Interviewer: The target is a GCN5-related N-acetyltransferase from Alphaproteobacteria.

Target sequence: MLVQRWFALTRGMLPALAARHRWPIRFDHCFMRVCLDHAFGRPWRTVVGAPAIRNMTGAELLAAVAVAERIAANPEILPALNRESLRLRRQ

Starting minibinder: DVVEKLVEEALEKYDGLDTDDEVEQAASEVVQKYSDKEGIPDWDEKDELLDQVERRLREIVRERRRRRR

Here is the predicted structure of the unmutated complex.
Amino acid sequence: MLVQRWFALTRGMLPALAARHRWPIRFDHCFMRVCLDHAFGRPWRTVVGAPAIRNMTGAELLAAVAVAERIAANPEILPALNRESLRLRRQ
Amino acid sequence: DVVEKLVEEALEKYDGLDTDDEVEQAASEVVQKYSDKEGIPDWDEKDELLDQVERRLREIVRERRRRRR
Repeated sequence: MLVQRWFALTRGMLPALAARHRWPIRFDHCFMRVCLDHAFGRPWRTVVGAPAIRNMTGAELLAAVAVAERIAANPEILPALNRESLRLRRQ
Repeated sequence: DVVEKLVEEALEKYDGLDTDDEVEQAASEVVQKYSDKEGIPDWDEKDELLDQVERRLREIVRERRRRRR
């Protein structure tokens, strides 16, 4: 199920990778922010209301999971995606 | 009031708040510590605190740079 996969990635797999790859972030809410912002191309709260898990469509959740999957497969991209999330929030 | 306490904690514990990455790292650490202590499991709630703490820290760091010119 997409919800289970979302949490498995953001709470399990990505945090486990964080120490090995010396990422700037290591907590679930940080990874969730990166994946949602990238999936939407802008701060996620401008797209869906909190709580995101209840208000996302299946397509939106699928897009966010796809970002998380890509990071897990290519850990080197995380720092750039995180910096982009931070840049979006300065606007 | 919680945001101000977390901001103060971040400023006390972390010296290197010069980059957005450093601010985020400090903010996420104090938010997670608070969430663990208070039993706040909701990631949306942690995300809101993170956003507010980060914004406040960036303001303080920016103000400190202006004073040092």

Every structure and binding effect we discuss is a computational prediction, not a measurement.

My claim is that binder variant Q25T binds better than the starting design. Agree or disagree?

Designer: Agree, it is predicted to bind better. Q25, on the binder's second helix, only grazes target P24, whereas threonine hydrogen-bonds to that residue's backbone. The shorter side chain probably holds its hydroxyl at a more useful distance. This variant becomes the current lead.

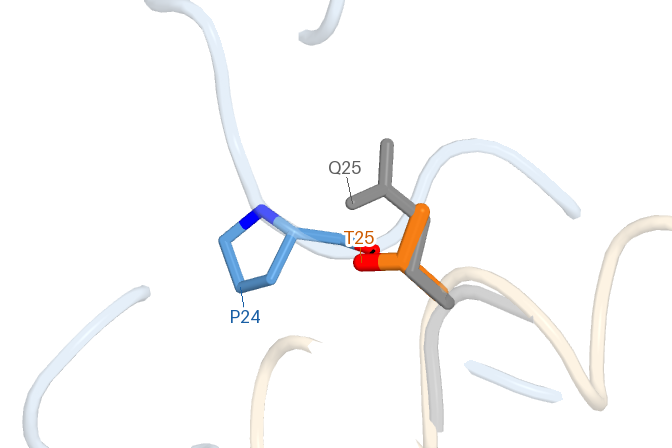
Q25T beside target P24, with the old side chain gray, the new one orange and the target's residues blue. Only one of the repeated predictions is pictured each time, with dashes for its possible hydrogen bonds; the text counts only contacts that most of the models share.

Interviewer: What is your best estimate: does Q32R strengthen, weaken or preserve binding?

Designer: It weakens it greatly, by this estimate. Both side chains rest against target F27 from helix 2. Elsewhere, binder D44 gains contact with target W44, and binder D47 a salt bridge with target R89, so the contacts don't explain the drop.

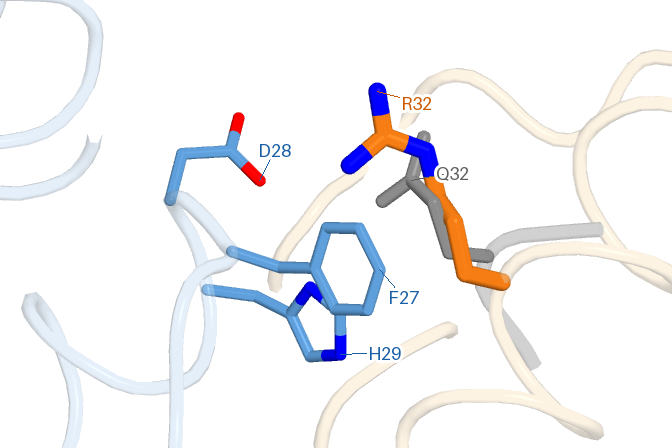
Q32R with target F27, D28 and H29.

Interviewer: I'm curious whether D20Y/E24K/L50Q holds the target more firmly than the current lead does.

Designer: No, far less firmly in the prediction. On helix 2, D20Y gives up a salt bridge with target R90, and E24K turns an attraction to target R33 into a meeting of positive charges. On helix 3, Q50 hydrogen-bonds to target H29 but loses leucine's contact with R33. The charge changes are plausible culprits, though none is isolated.

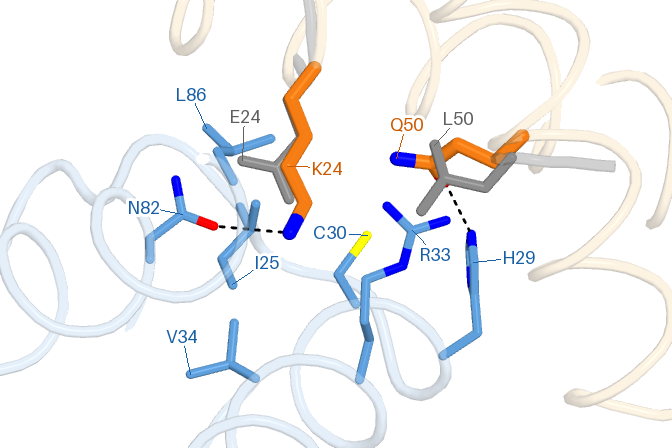
E24K and L50Q amid target I25, H29, R33, N82 and L86.

Interviewer: Suppose I claim V31A is a better binder than the current lead. Do you agree?

Designer: I disagree; it is predicted to bind worse. V31, on helix 2, lightly brushes target H29, and alanine makes no lasting contact. Binder L50 and E54 also lose hold of target R33, while binder R58 approaches the like-charged target R90. Despite new bonds to target R89, losing valine's bulk may leave the helices less well seated.

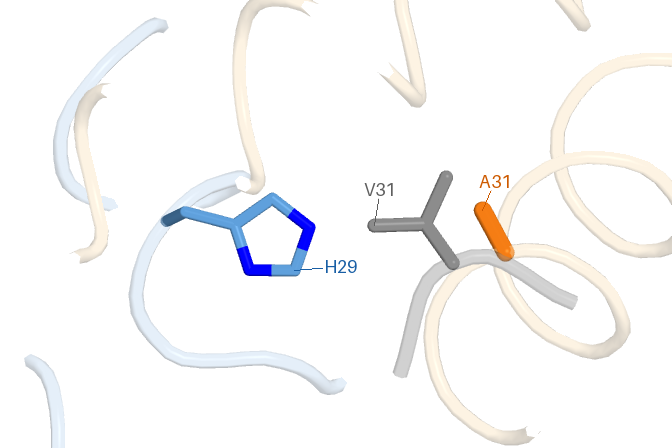
V31A near target H29.

Interviewer: Would you expect D20Y/D44V to strengthen, weaken or preserve binding?

Designer: To weaken it severely, by this estimate. The binder cannot be placed reliably, so its new contacts are unknown. In the current lead, D20 pairs with target R90, while D44, on helix 3, touches target P51 and hydrogen-bonds with target R45 and A52. Both carboxylates disappear, and either loss could matter.

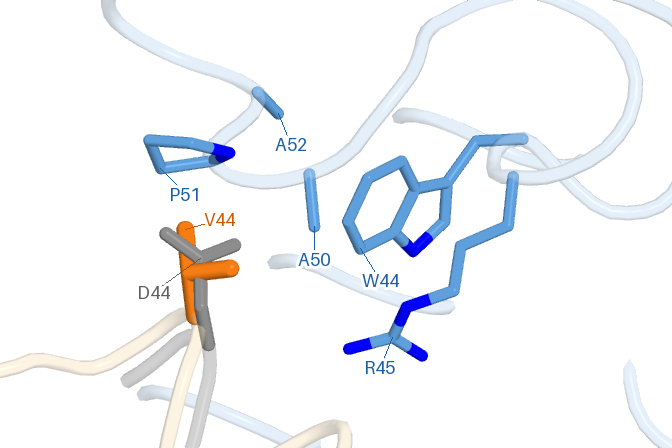
D44V with target W44, R45, P51 and A52.

Interviewer: Does D44M alone leave the target more firmly bound?

Designer: No, much less firmly, as modelled. Methionine lies against target W44 and A52, but the hydrogen bonds to target R45 and the A52 backbone vanish. Binder L50 and E54 also lose target R33. I infer that hydrophobic contact cannot replace a side chain that readily accepts a hydrogen bond here.

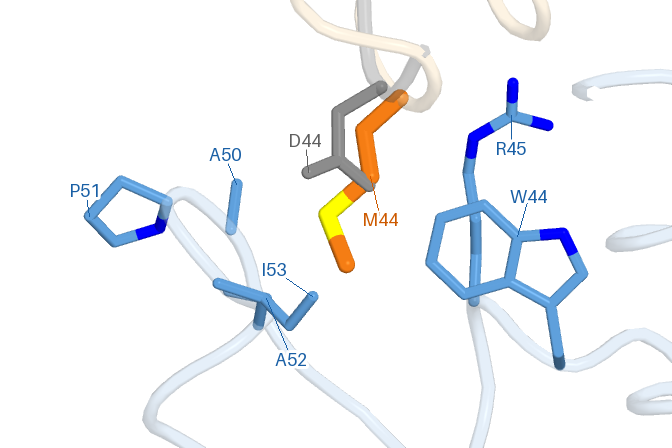
D44M with target W44, R45, P51 and A52.

Interviewer: Claim: E24I binds better than the current lead. Agree or disagree?

Designer: Disagree; predicted binding is about equal, so the lead keeps E24. Isoleucine retains contact with target I25 and L86 but loses the salt bridge to target R33 and the hydrogen bond to target N82. Those polar links appear dispensable, perhaps because a modest hydrophobic side chain also suits these neighbours.

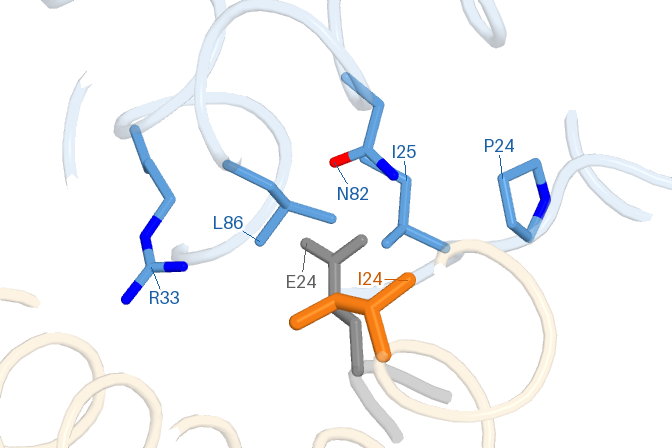
E24I among target I25, R33, N82 and L86.

Interviewer: What is your estimate for T25S/Q32L/K46Q: stronger, weaker or unchanged?

Designer: Far weaker, by this estimate, with no dependable bound arrangement. In the current lead, T25 bonds to the target P24 backbone, Q32 meets target F27, and K46, on helix 3, touches target H29 and pairs with target D28. Glutamine cannot keep that salt bridge, but the other replacements may share the blame.

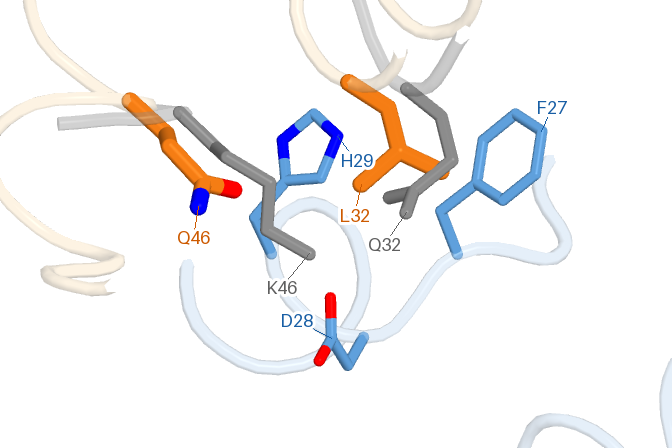
Q32L and K46Q with target F27, D28 and H29.

Interviewer: I wonder whether D44V/L50I grips the target more firmly.

Designer: No, the predicted grip is far looser, and again the binder's placement is uncertain. Valine lacks the hydrogen-bonding side chain of D44, while isoleucine changes the shape that L50 presents to target H29 and R33. This fits a need for polarity at binder position 44, without clearing L50I.

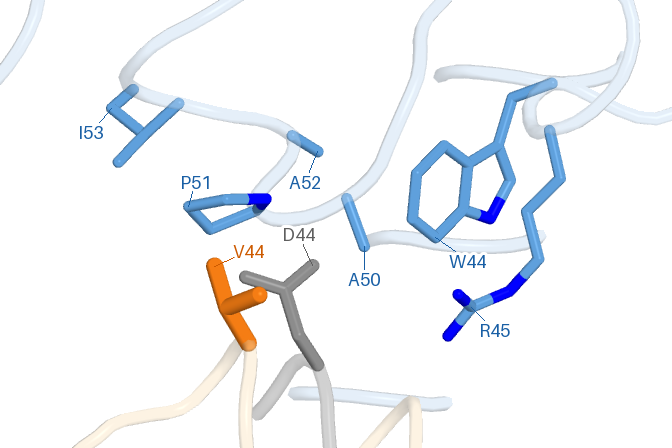
D44V beside target W44, R45 and A50 through I53.

Interviewer: I propose that D21Y outbinds the current lead. Agree or disagree?

Designer: Disagree; it is computed to bind far worse. In the current lead, D21 on helix 2 touches target P24 and forms a salt bridge with target R83. Tyrosine keeps only the P24 contact. The lost charge, the bulky ring or both could be responsible.

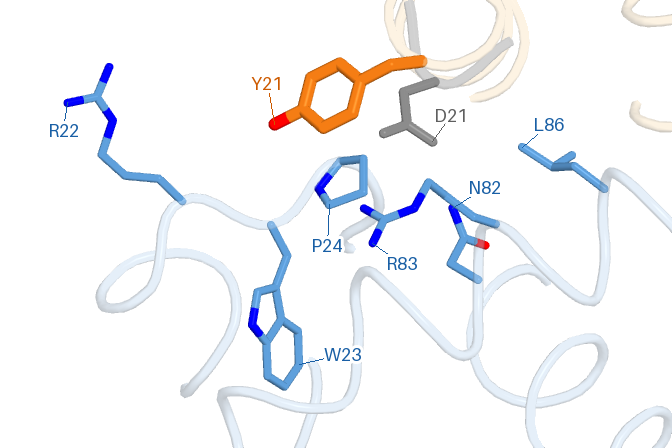
D21Y with target P24, N82, R83 and L86.

Interviewer: Could you estimate whether D47N/E48Y/R62F strengthens, weakens or preserves binding?

Designer: It weakens it, by this estimate. All three sit on helix 3, where D47 and E48 both form salt bridges with target R45. N47 hydrogen-bonds to that arginine and touches target W44, while Y48 merely skims R45. R62F removes a faint contact with target R90. Neutralizing the acids around R45 is a likely cost, though the replacements aren't separated.

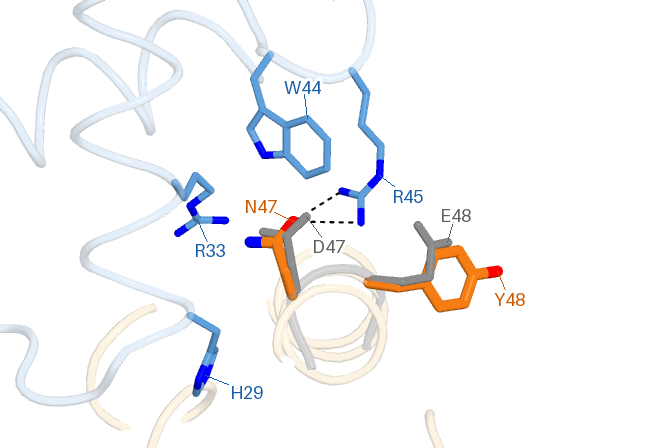
D47N and E48Y with target H29, R33, W44 and R45.

Interviewer: Is the target bound more firmly by D44E/L50Q than by the current lead?

Designer: Yes, more firmly, according to the prediction. Binder E44 keeps aspartate's hydrogen bonds and its contact with target P51, and the longer chain also rests against target W44 and A52. Q50 trades leucine's contacts with target H29 and R33 for a hydrogen bond to H29. Either could supply the gain, and both join Q25T in the current lead.

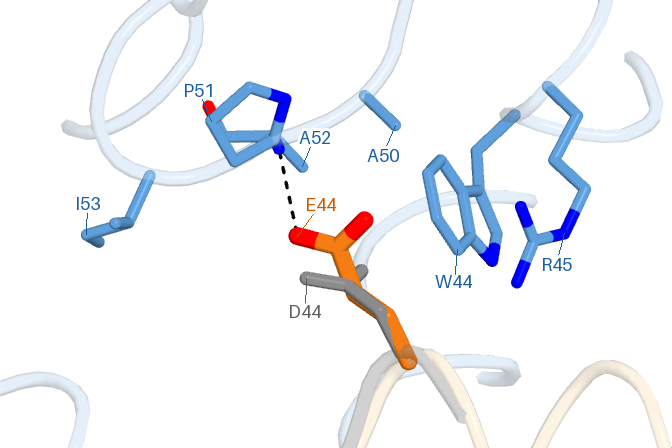
D44E with target W44, R45, P51 and A52.

Interviewer: Claim: Q32P/D51S/R62I is a better binder than this lead. Agree or disagree?

Designer: Disagree; its predicted binding is much worse. P32 still touches target F27 and adds H29, but proline may distort helix 2, where binder D21 and S28 lose contacts. On helix 3, D51S reduces a salt bridge with target R89 to a hydrogen bond. R62I removes a positive charge near target R90, but any relief is apparently outweighed.

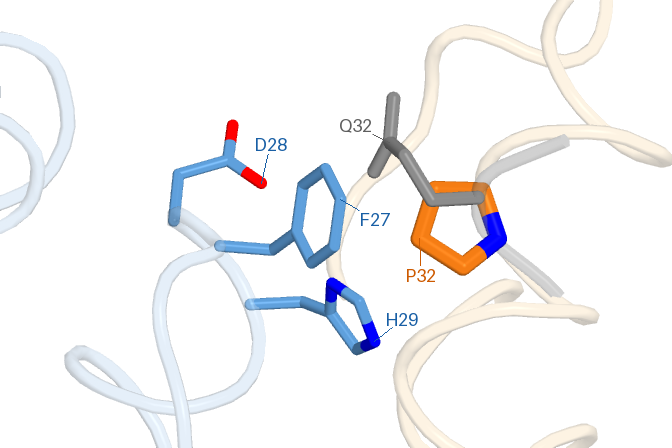
Q32P with target F27, D28 and H29.

Interviewer: By your best estimate, does E24S strengthen, weaken or preserve binding?

Designer: It preserves it, by this estimate, and isn't carried forward. Serine keeps the hydrogen bond to target N82 while giving up target I25, L86 and the R33 salt bridge. Binder D47 gains contacts with target R33 and W44, which may compensate. Again, binder position 24 seems not to need a charge.

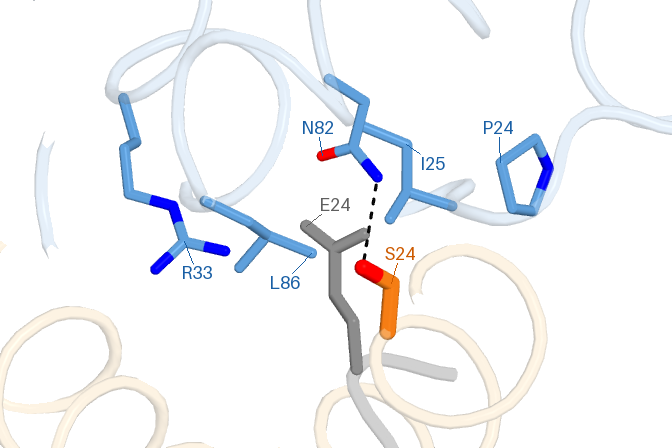
E24S among target I25, R33, N82 and L86.

Interviewer: I'm curious whether E24W holds the target more firmly.

Designer: No, far less firmly, as computed. Tryptophan touches a broad patch, including target I25, C30, V34 and L86, but loses glutamate's polar bonds. Isoleucine loses those too without a clear penalty, so I suspect the ring is too large to settle comfortably. More contact need not mean a better fit.

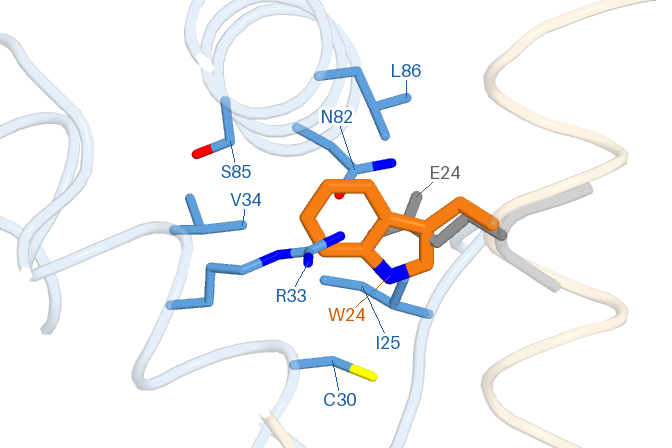
E24W amid target I25, C30, R33, V34, N82, S85 and L86.

Interviewer: Say I claim D21A/E29I binds better than the current lead. Do you agree?

Designer: I disagree; it is predicted to be about equal, and the lead stays. A21 leaves target P24 and just brushes target L86. I29, also on helix 2, loses glutamate's salt bridge with target R26 and most of its contact with target F27. Neither acid seems essential in this lead, which hints that bulk contributes to the D21Y result.

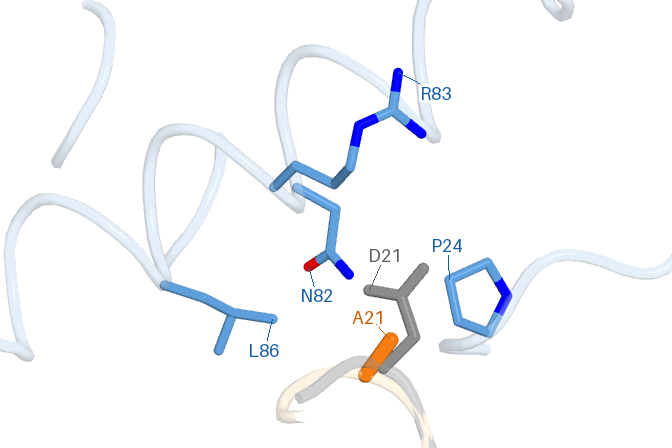
D21A with target P24, N82, R83 and L86.

Interviewer: Would you estimate that D18E/D21E/E24N strengthens, weakens or preserves binding?

Designer: It strengthens it, by this estimate. Where D21 touches target P24, the longer E21 lies against target R83 and forms a salt bridge with it. N24 keeps the hydrogen bond to target N82 and contact with L86, but releases I25 and R33, and binder D47 now pairs with R33. Binder position 18, in a loop, has no lasting contact either way. The rearranged salt bridges may explain the gain, but no replacement earns the credit alone. All three enter the current lead.

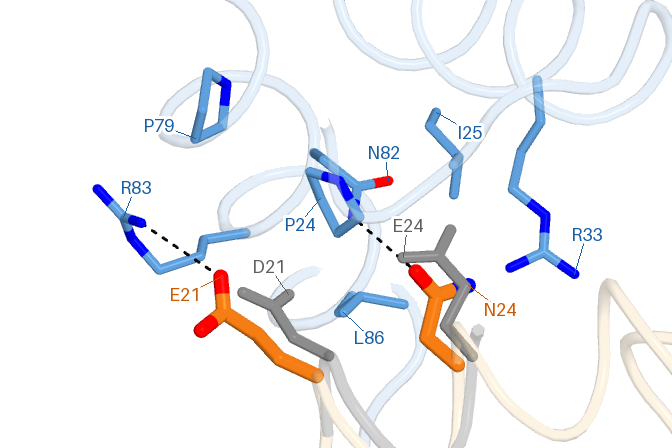
E24N and D21E with target P24, R33, N82, R83 and L86.

Interviewer: Does R65K leave the target bound more firmly than that?

Designer: No, just as firmly in the prediction, so R65 stays. Neither side chain makes sustained contact with the target from this spot on helix 3. Swapping one positive residue for another outside the interface would be expected to change little.

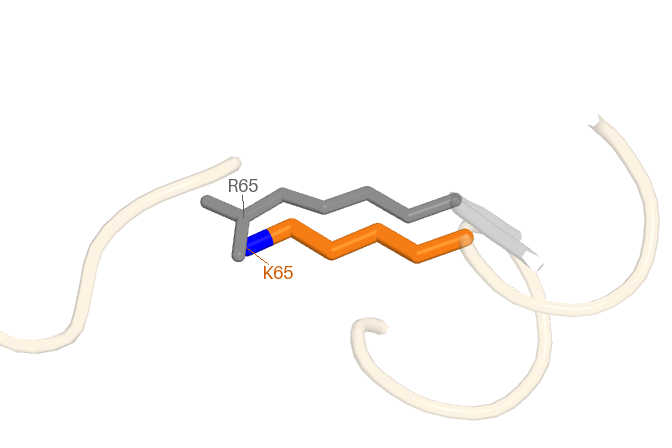
R65K, with no target residue close enough to be drawn.

Interviewer: Claim: N24Y is a better binder than the current lead. Agree or disagree?

Designer: Disagree; it is predicted to bind far worse. Tyrosine adds contacts with target I25, C30 and R33 but loses the hydrogen bond to target N82. The salt bridges from binder E21 to target R83 and binder D47 to target R33 also disappear. As with tryptophan, a large ring probably crowds this site.

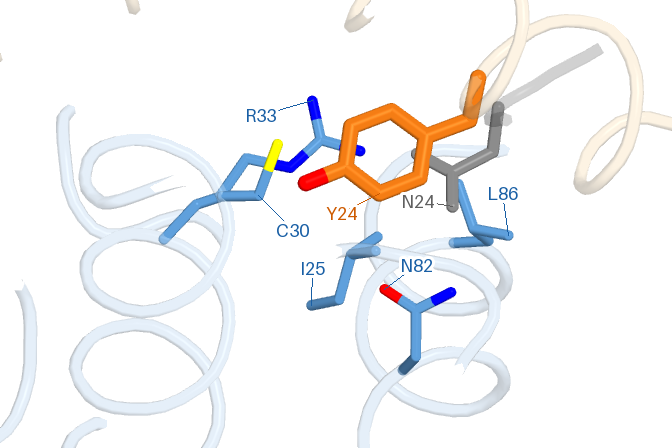
N24Y among target I25, C30, R33, N82 and L86.

Interviewer: Which design comes out best overall?

Designer: The one carrying D18E/D21E/E24N/Q25T/D44E/L50Q. It is predicted to bind far better than the starting design, and its interface is modelled with confidence.

Its sequence is: DVVEKLVEEALEKYDGLETDEEVNTAASEVVQKYSDKEGIPDWEEKDELQDQVERRLREIVRERRRRRR

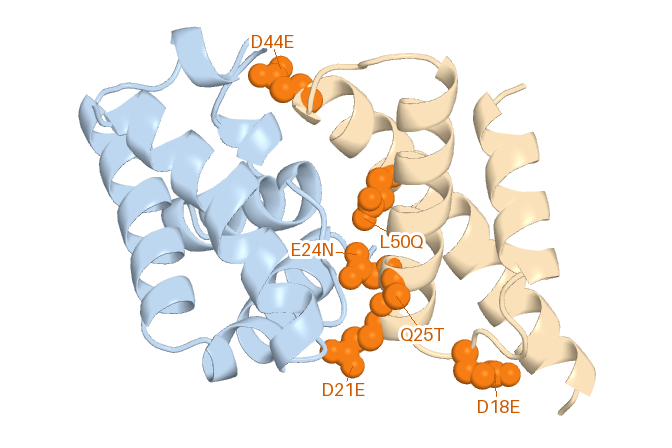
The whole final complex, with the target pale blue, the binder pale orange and side chains that differ from the start as orange spheres.

Interviewer: So what does this target want from a binder?

Designer: The predictions favor two helices presenting acids to an arginine-rich surface. On helix 2, binder D20, E21 and E29 meet target R90, R83 and R26, respectively, although the acids at 21 and 29 can be lost together at little predicted cost in an earlier lead. On helix 3, binder D47 and E48 meet target R45, binder D47 and E54 meet target R33, and binder D51 meets target R89. Binder K46 supplies the opposite charge for target D28.

Binder W43 provides a hydrophobic centre against target M32, L36, W44 and A52, though no variant tests it. Beside it, the predictions favor an acid at position 44 that can bond to the target backbone, with glutamate doing best when accompanied by glutamine at 50. They also favor threonine at 25 for its hydrogen bond to the target backbone, and keeping binder V31 and Q32.

Binder position 24 accepts small or medium side chains of varied chemistry, with asparagine in the best design. The predictions argue against aromatic rings at 21 or 24, hydrophobic replacements at 44 and arginine at 32. Less certainly, since these come with other replacements, they also disfavor lysine at 24, proline within helix 2 and neutralizing the acids that face target R45.